Client: My target is a GNAT family acetyltransferase from Micrococcales, possibly just one domain of it.

Target sequence: MAQHAISLSGPLVRLDPSTEDDAPSLWELTDEDLWAGMPSSWPASVDEFTARLRVVIADPGRMAFTVRDTATGEPVGSTTFYDFVPSQRRIEIGSTWYGRQFWGGRTNPATKLLLLTHAFEELHVNRVGLRCDVRNTRSARAIQRLGARPEGILRSHRIAADGTVSDTAYFGITTTEWPDVRAQLEERLLGHEGSRSPR

Starting minibinder, 80 residues: MGNVYSKIIVLAGKEGKEGEVKRLIRNILRKYPKKEEILEDLAYTIKIAIKYAKDKKFKRELRKLLRQAKRLLKKIRRRR

Where is the site?

Consultant: It spans the target's Phe84 to Arg89 stretch, a helix end and loop from His118 to His124, Met63 on a strand, and the N-terminal loop. The binder faces it mainly with helices 1 and 3. Structures and outcomes here are all computed, with no assay behind any verdict.

Client: Taking the starting binder as the incumbent, evaluate Ile48Lys + Lys54Gly: better, worse or equivalent?

Consultant: Predicted equivalent, so the incumbent stays. In helix 3, Ile48 rests against the target's Leu123, whereas lysine meets its His124. Glycine at loop position 54 gives up contact with the target's Ala5. The binder also sits differently, so this says little about tolerance in the original arrangement.

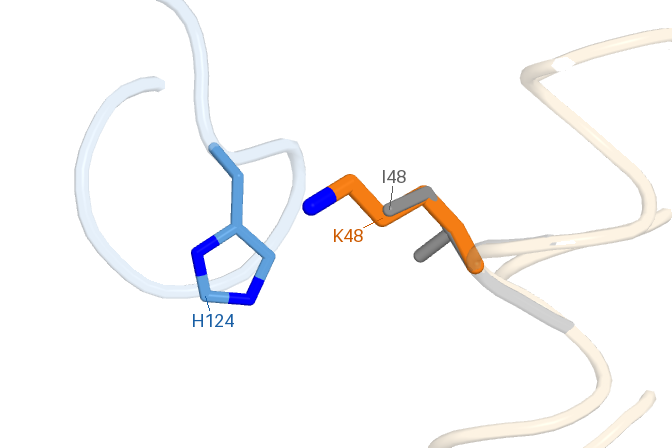
Ile48Lys near target His124, with the old binder laid onto the new pose, the old side chain gray, the new orange and the target blue. Only one of the repeated predictions is pictured each time, with dashes for its possible hydrogen bonds; the text follows the consensus of the predictions, so the two can differ.

Client: Is it true, as my colleague thinks, that Tyr44Phe + Thr45Leu binds more poorly than the incumbent?

Consultant: Yes, the prediction agrees. Tyr44 in helix 3 lies against the target's Pro86, Arg89 and Leu123 and hydrogen-bonds to that leucine's backbone, while Thr45 grazes the same proline. The variant cannot be placed reliably. Losing the tyrosine hydroxyl is a plausible cause, but the bulkier residue at 45 could contribute.

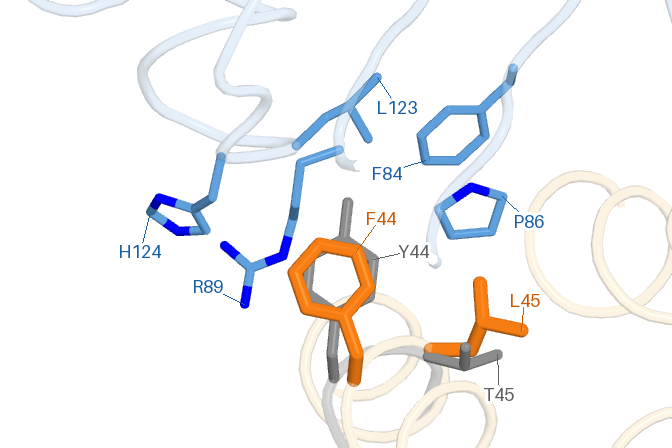
Tyr44Phe + Thr45Leu with target Phe84, Pro86, Arg89, Leu123 and His124.

Client: Evaluate how Lys51His affects the binder.

Consultant: It probably underperforms the incumbent. Lys51 in helix 3 forms a salt bridge with the target's Glu122 and a hydrogen bond to its backbone. Histidine is shorter and mostly neutral, so it presumably cannot do the same, though the variant's placement is uncertain.

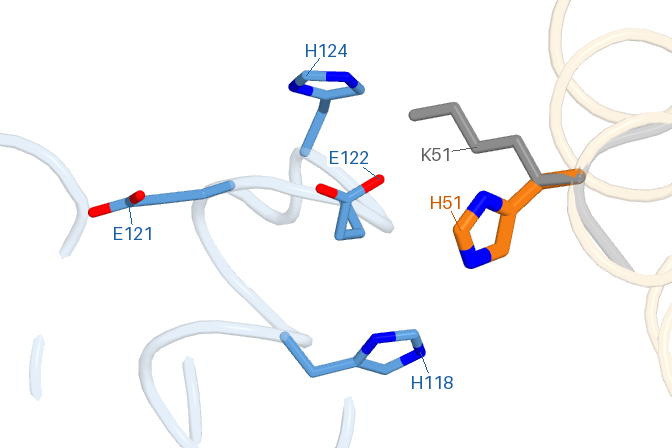
Lys51His laid onto the earlier pose, with target His118, Glu121, Glu122 and His124.

Client: What's the binding verdict on Ser6Leu?

Consultant: Indifferent: no real change is predicted, and serine stays. Ser6 in helix 1 touches the target's Phe84 and Pro86; leucine trades the proline for target Gly61. The binder's Val10 and Tyr44 gain contacts with target His4 and Phe84, while its Tyr5 and Ile9 lose target Ser87 and Pro86, respectively. These shifts may cancel.

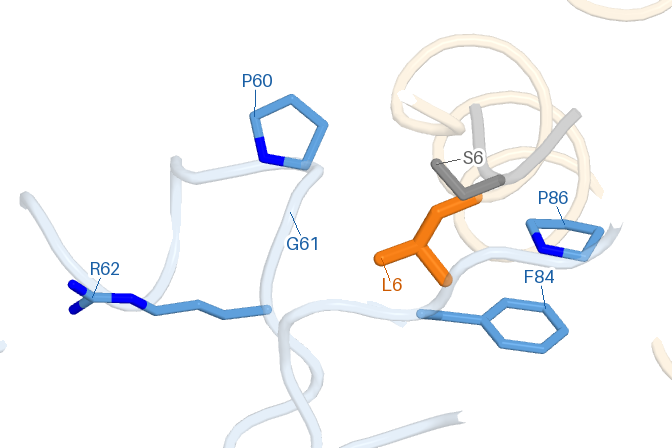
Ser6Leu with target Pro60, Gly61, Arg62, Phe84 and Pro86.

Client: Is Gly2Trp + Gly13Ile better, worse or equivalent?

Consultant: A worse binder, by prediction. Gly2 in helix 1 skims the target's Pro86, and Gly13 in the following loop skims its Ala5. No dependable binding arrangement emerges. Large side chains might crowd the interface, or the loop might need glycine's flexibility; the pair does not separate these possibilities.

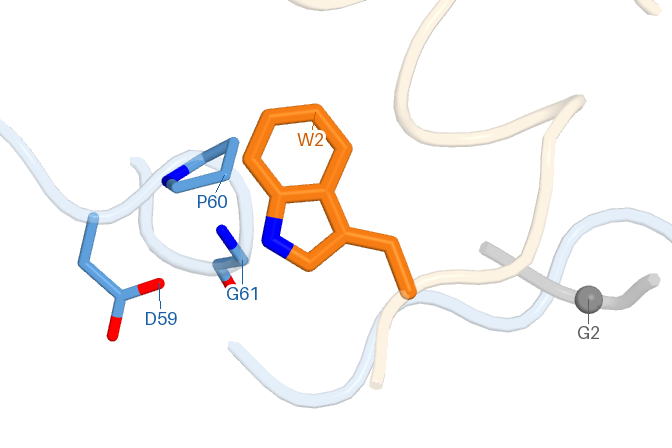
Gly2Trp laid onto the earlier pose, with target Asp59, Pro60 and Gly61.

Client: Does Ile9Lys weaken binding, as my colleague thinks?

Consultant: Yes, weaker binding is expected. Ile9 in helix 1 sits against the target's Phe84 and Pro86, and with lysine the binder's position becomes unclear. A charge likely suits that nonpolar patch poorly.

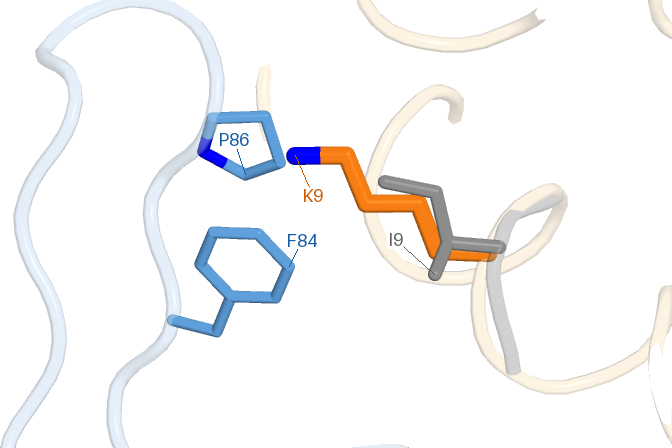
Ile9Lys laid onto the earlier pose, with target Phe84 and Pro86.

Client: How does Gly2Leu + Ile48Trp compare with the incumbent?

Consultant: It probably underperforms. Gly2 hardly reaches the target's Pro86, while Ile48 makes a hydrophobic contact with its Leu123. Both replacements add bulk and may obstruct a close approach, but there are no trustworthy new contacts, and neither can be blamed alone.

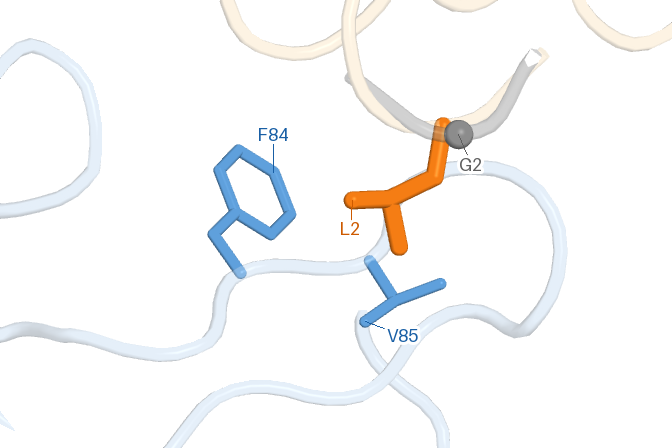
Gly2Leu laid onto the earlier pose, with target Phe84 and Val85.

Client: What's the verdict on Tyr44Ile + Lys51Ile?

Consultant: Unfavorable: weaker predicted binding, with no settled placement. Isoleucine side chains can reproduce neither Tyr44's hydrogen bond to target Leu123 nor Lys51's polar links to target Glu122. That fits the earlier variants at these positions, suggesting that helix 3 needs more than hydrophobic surface.

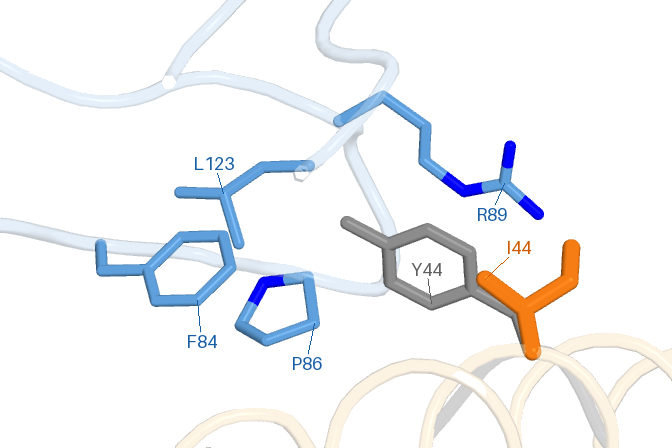
Tyr44Ile laid onto the earlier pose, with target Phe84, Pro86, Arg89 and Leu123.

Client: Evaluate Asp41Leu: better, worse or equivalent?

Consultant: Worse, as modelled. Asp41 in helix 3 lies against the target's Ser87, and the variant's orientation is unresolved. A carboxylate may suit this polar edge, near the target's positively charged Arg89, better than a hydrocarbon does.

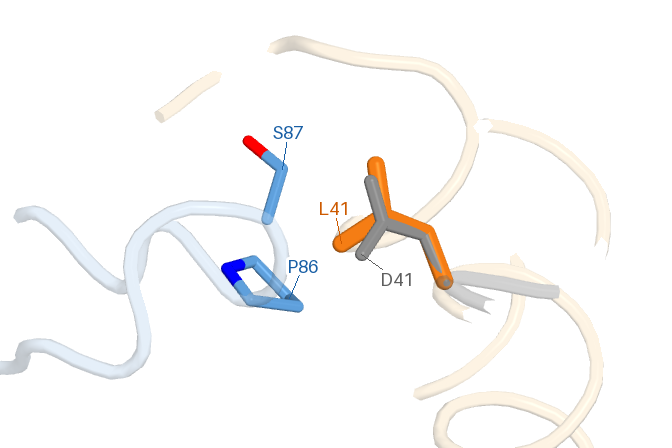
Asp41Leu laid onto the earlier pose, with target Pro86 and Ser87.

Client: My colleague thinks Asp41Met + Tyr52Phe binds more poorly. What is your opinion?

Consultant: The prediction sides with your colleague. Tyr52 in helix 3 nestles among the target's Ile6, Met63, His118 and Leu123, hydrogen-bonding to the histidine. Phenylalanine lacks the hydroxyl for that, and methionine removes the charge beside target Ser87. Either loss could matter, and the new complex is too uncertain to interpret.

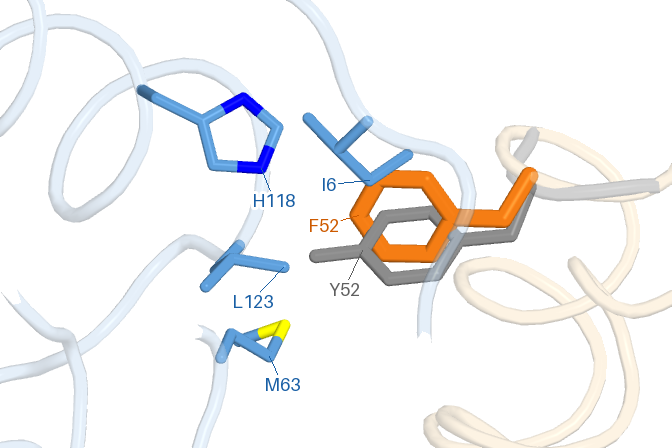
Tyr52Phe laid onto the earlier pose, with target Ile6, Met63, His118 and Leu123.

Client: Evaluate how Ile9Ala + Lys14Tyr affects the binder.

Consultant: It probably falls short of the incumbent. Alanine removes most of the side chain that meets the target's Phe84 and Pro86, and tyrosine replaces a flexible, charged loop residue beside its Gln3. Lost hydrophobic contact is a reasonable guess, but the substitutions come together and yield no reliable arrangement.

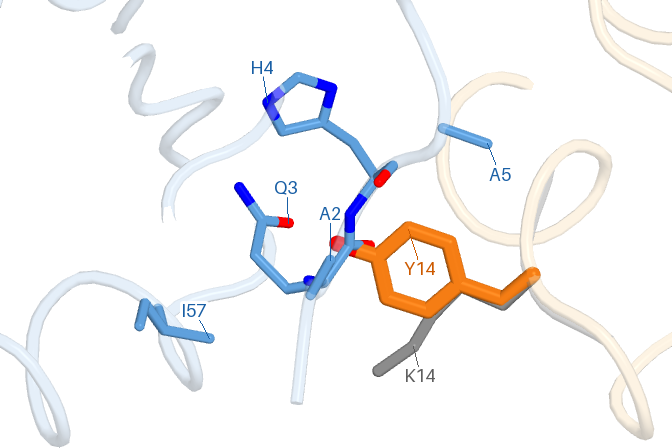
Lys14Tyr laid onto the earlier pose, with target Gln3, His4, Ala5 and Ile57.

Client: What's the binding verdict on Lys14Arg?

Consultant: Favorable: stronger predicted binding, and this variant becomes the incumbent. Arginine keeps the positive charge and rests against the target's Gln3, just as lysine does. Its broader guanidinium group might suit that polar neighbour, but the contacts do not explain the gain.

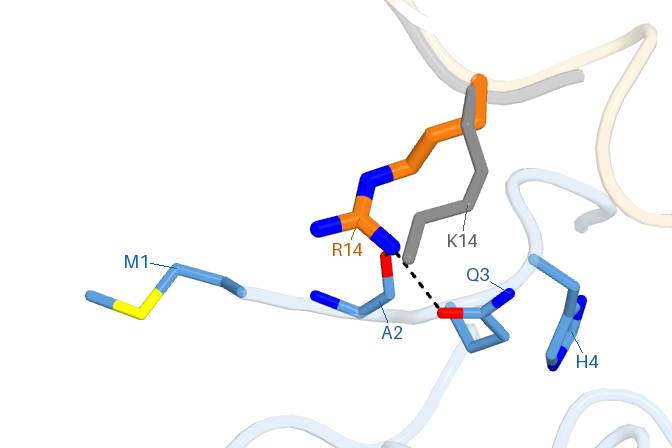
Lys14Arg with target Met1, Ala2, Gln3 and His4.

Client: Is adding Glu37Gln better, worse or equivalent?

Consultant: Predicted better, so it is carried forward with Arg14. Neither residue at this helix 3 position makes a lasting contact with the target. The substitution removes a negative charge with little change in size, but the interface offers no direct explanation.

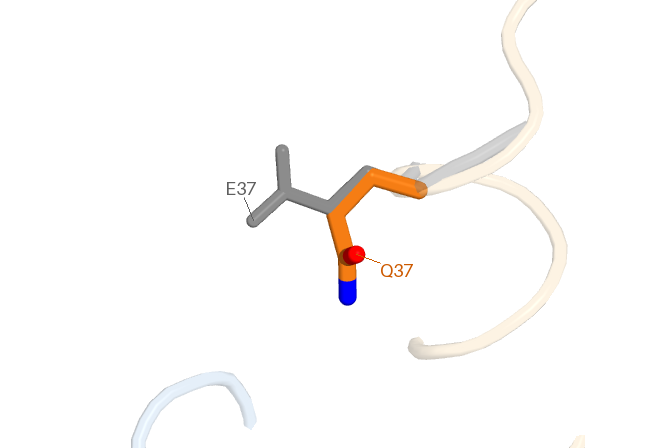
Glu37Gln, with no target residue close enough to be drawn.

Client: Is my colleague right that Gly2Asp + Ser6Ala binds more poorly than this incumbent?

Consultant: No, it is predicted to bind far more strongly, and both substitutions are kept. Where Gly2 only brushes the target's Pro86, aspartate lies against its Val85, Pro86 and Ser87, hydrogen-bonding to that serine's backbone and side chain. Ala6 retains the contacts with target Phe84 and Pro86, and its methyl group may suit them better than a hydroxyl. The binder's Tyr5 loses target Ser87, and its Ile9 loses target Pro86. The new hydrogen bonds are an appealing explanation, though no variant isolates them.

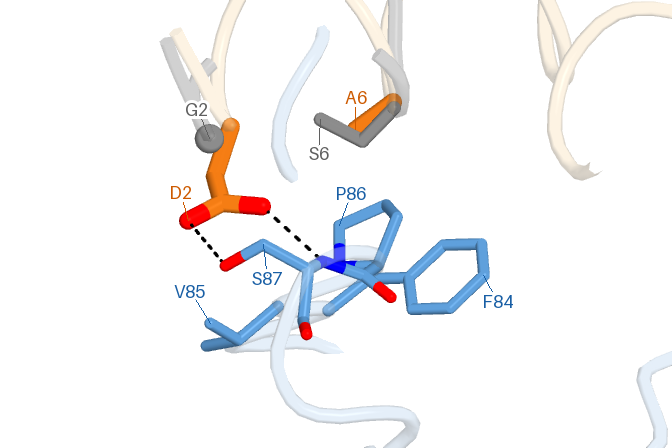
Gly2Asp + Ser6Ala with target Phe84, Val85, Pro86 and Ser87.

Client: How does Lys7Arg compare with the incumbent?

Consultant: It probably matches it, so lysine stays. Either side chain on helix 1 only grazes the target's Pro60, and a swap that preserves charge at the rim plausibly changes little.

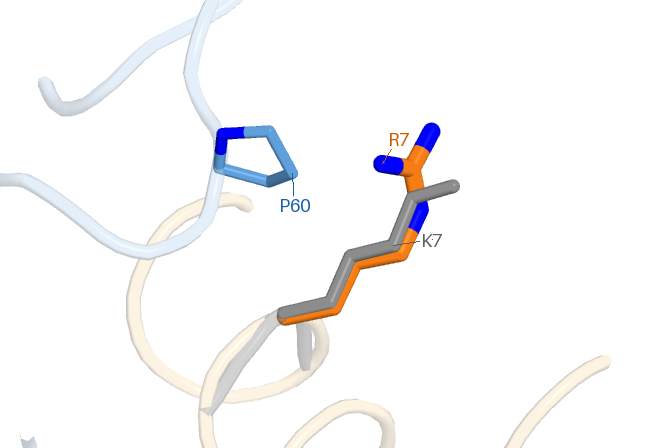
Lys7Arg with target Pro60.

Client: What's the verdict on Tyr5Leu + Arg14Val?

Consultant: Favorable: stronger computed binding, making this the incumbent. Leucine in helix 1 keeps tyrosine's contact with the target's Pro86. Valine shifts the loop's contact from target Gln3 to His4, and the binder's Lys54 loses a hydrogen bond to the backbone of target Ala5. Compact nonpolar side chains may fit well here, and position 14 apparently need not be charged, but the credit cannot be divided.

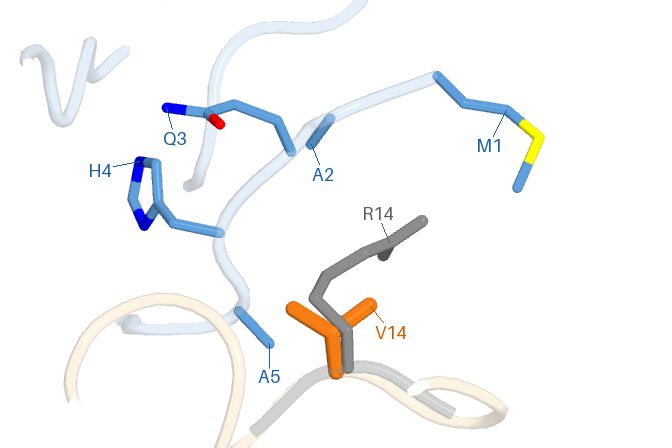
Arg14Val with target Met1, Ala2, Gln3, His4 and Ala5.

Client: Evaluate Asp41Gln + Ile48Val: better, worse or equivalent?

Consultant: Predicted far worse, so neither is kept. In the incumbent, Asp41 touches the target's Ser87 and forms a salt bridge with its Arg89; neutral glutamine keeps only the serine contact. Ile48 rests on the target's Leu123, while the smaller valine scarcely reaches that residue or its neighbour Glu122. Both the lost charge pair and the looser fit could contribute.

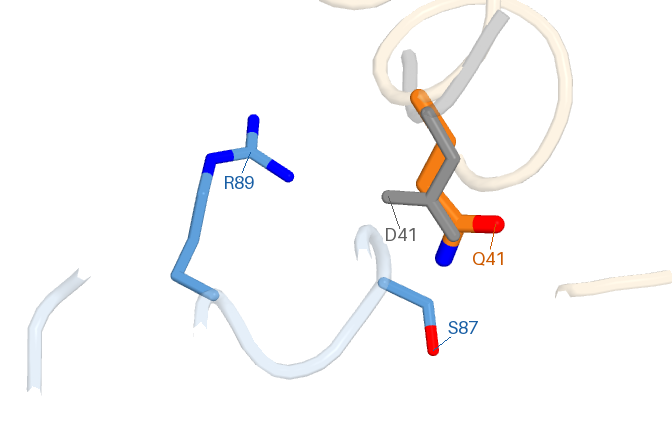
Asp41Gln with target Ser87 and Arg89.

Client: Which design is best overall?

Consultant: The one carrying Gly2Asp + Tyr5Leu + Ser6Ala + Lys14Val + Glu37Gln relative to the start. It is predicted to bind far better than the starting design, and its interface is modelled with confidence.

Final sequence: MDNVLAKIIVLAGVEGKEGEVKRLIRNILRKYPKKEQILEDLAYTIKIAIKYAKDKKFKRELRKLLRQAKRLLKKIRRRR

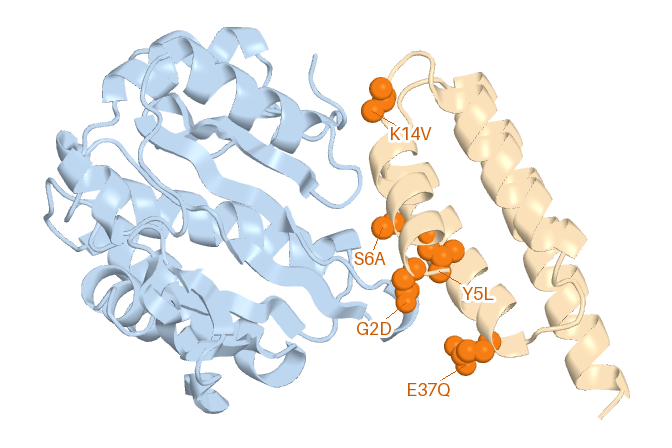
The whole final complex, with the target pale blue, the binder pale orange and side chains that differ from the start as orange spheres.

Client: So what does this target want from a binder?

Consultant: The predictions favor nonpolar contacts bordered by well-placed polar groups. On helix 1, that means Leu5, a small Ala6 and a hydrophobic Ile9 covering the target's Phe84 and Pro86, with Asp2 hydrogen-bonding to its Ser87. The binder's Val10 and Val14 meet the target's His4, and Val10 also reaches its Met63.

On helix 3, they favor an acid at 41 facing target Arg89, lysine at 51 facing target Glu122 and His124, and an isoleucine-sized side chain at 48 against target Leu123. Tyrosines at 44 and 52 combine ring contacts with hydrogen bonds to the target's Leu123 backbone and His118, respectively. Glutamine is preferred to glutamate at 37, for reasons that remain unclear.

They argue against lysine at 9, leucine at 41 and histidine at 51. More tentatively, because the evidence comes from paired substitutions, avoid removing the hydroxyls at 44 and 52, putting bulky hydrophobic residues at 2, or replacing Ile48 with valine or tryptophan.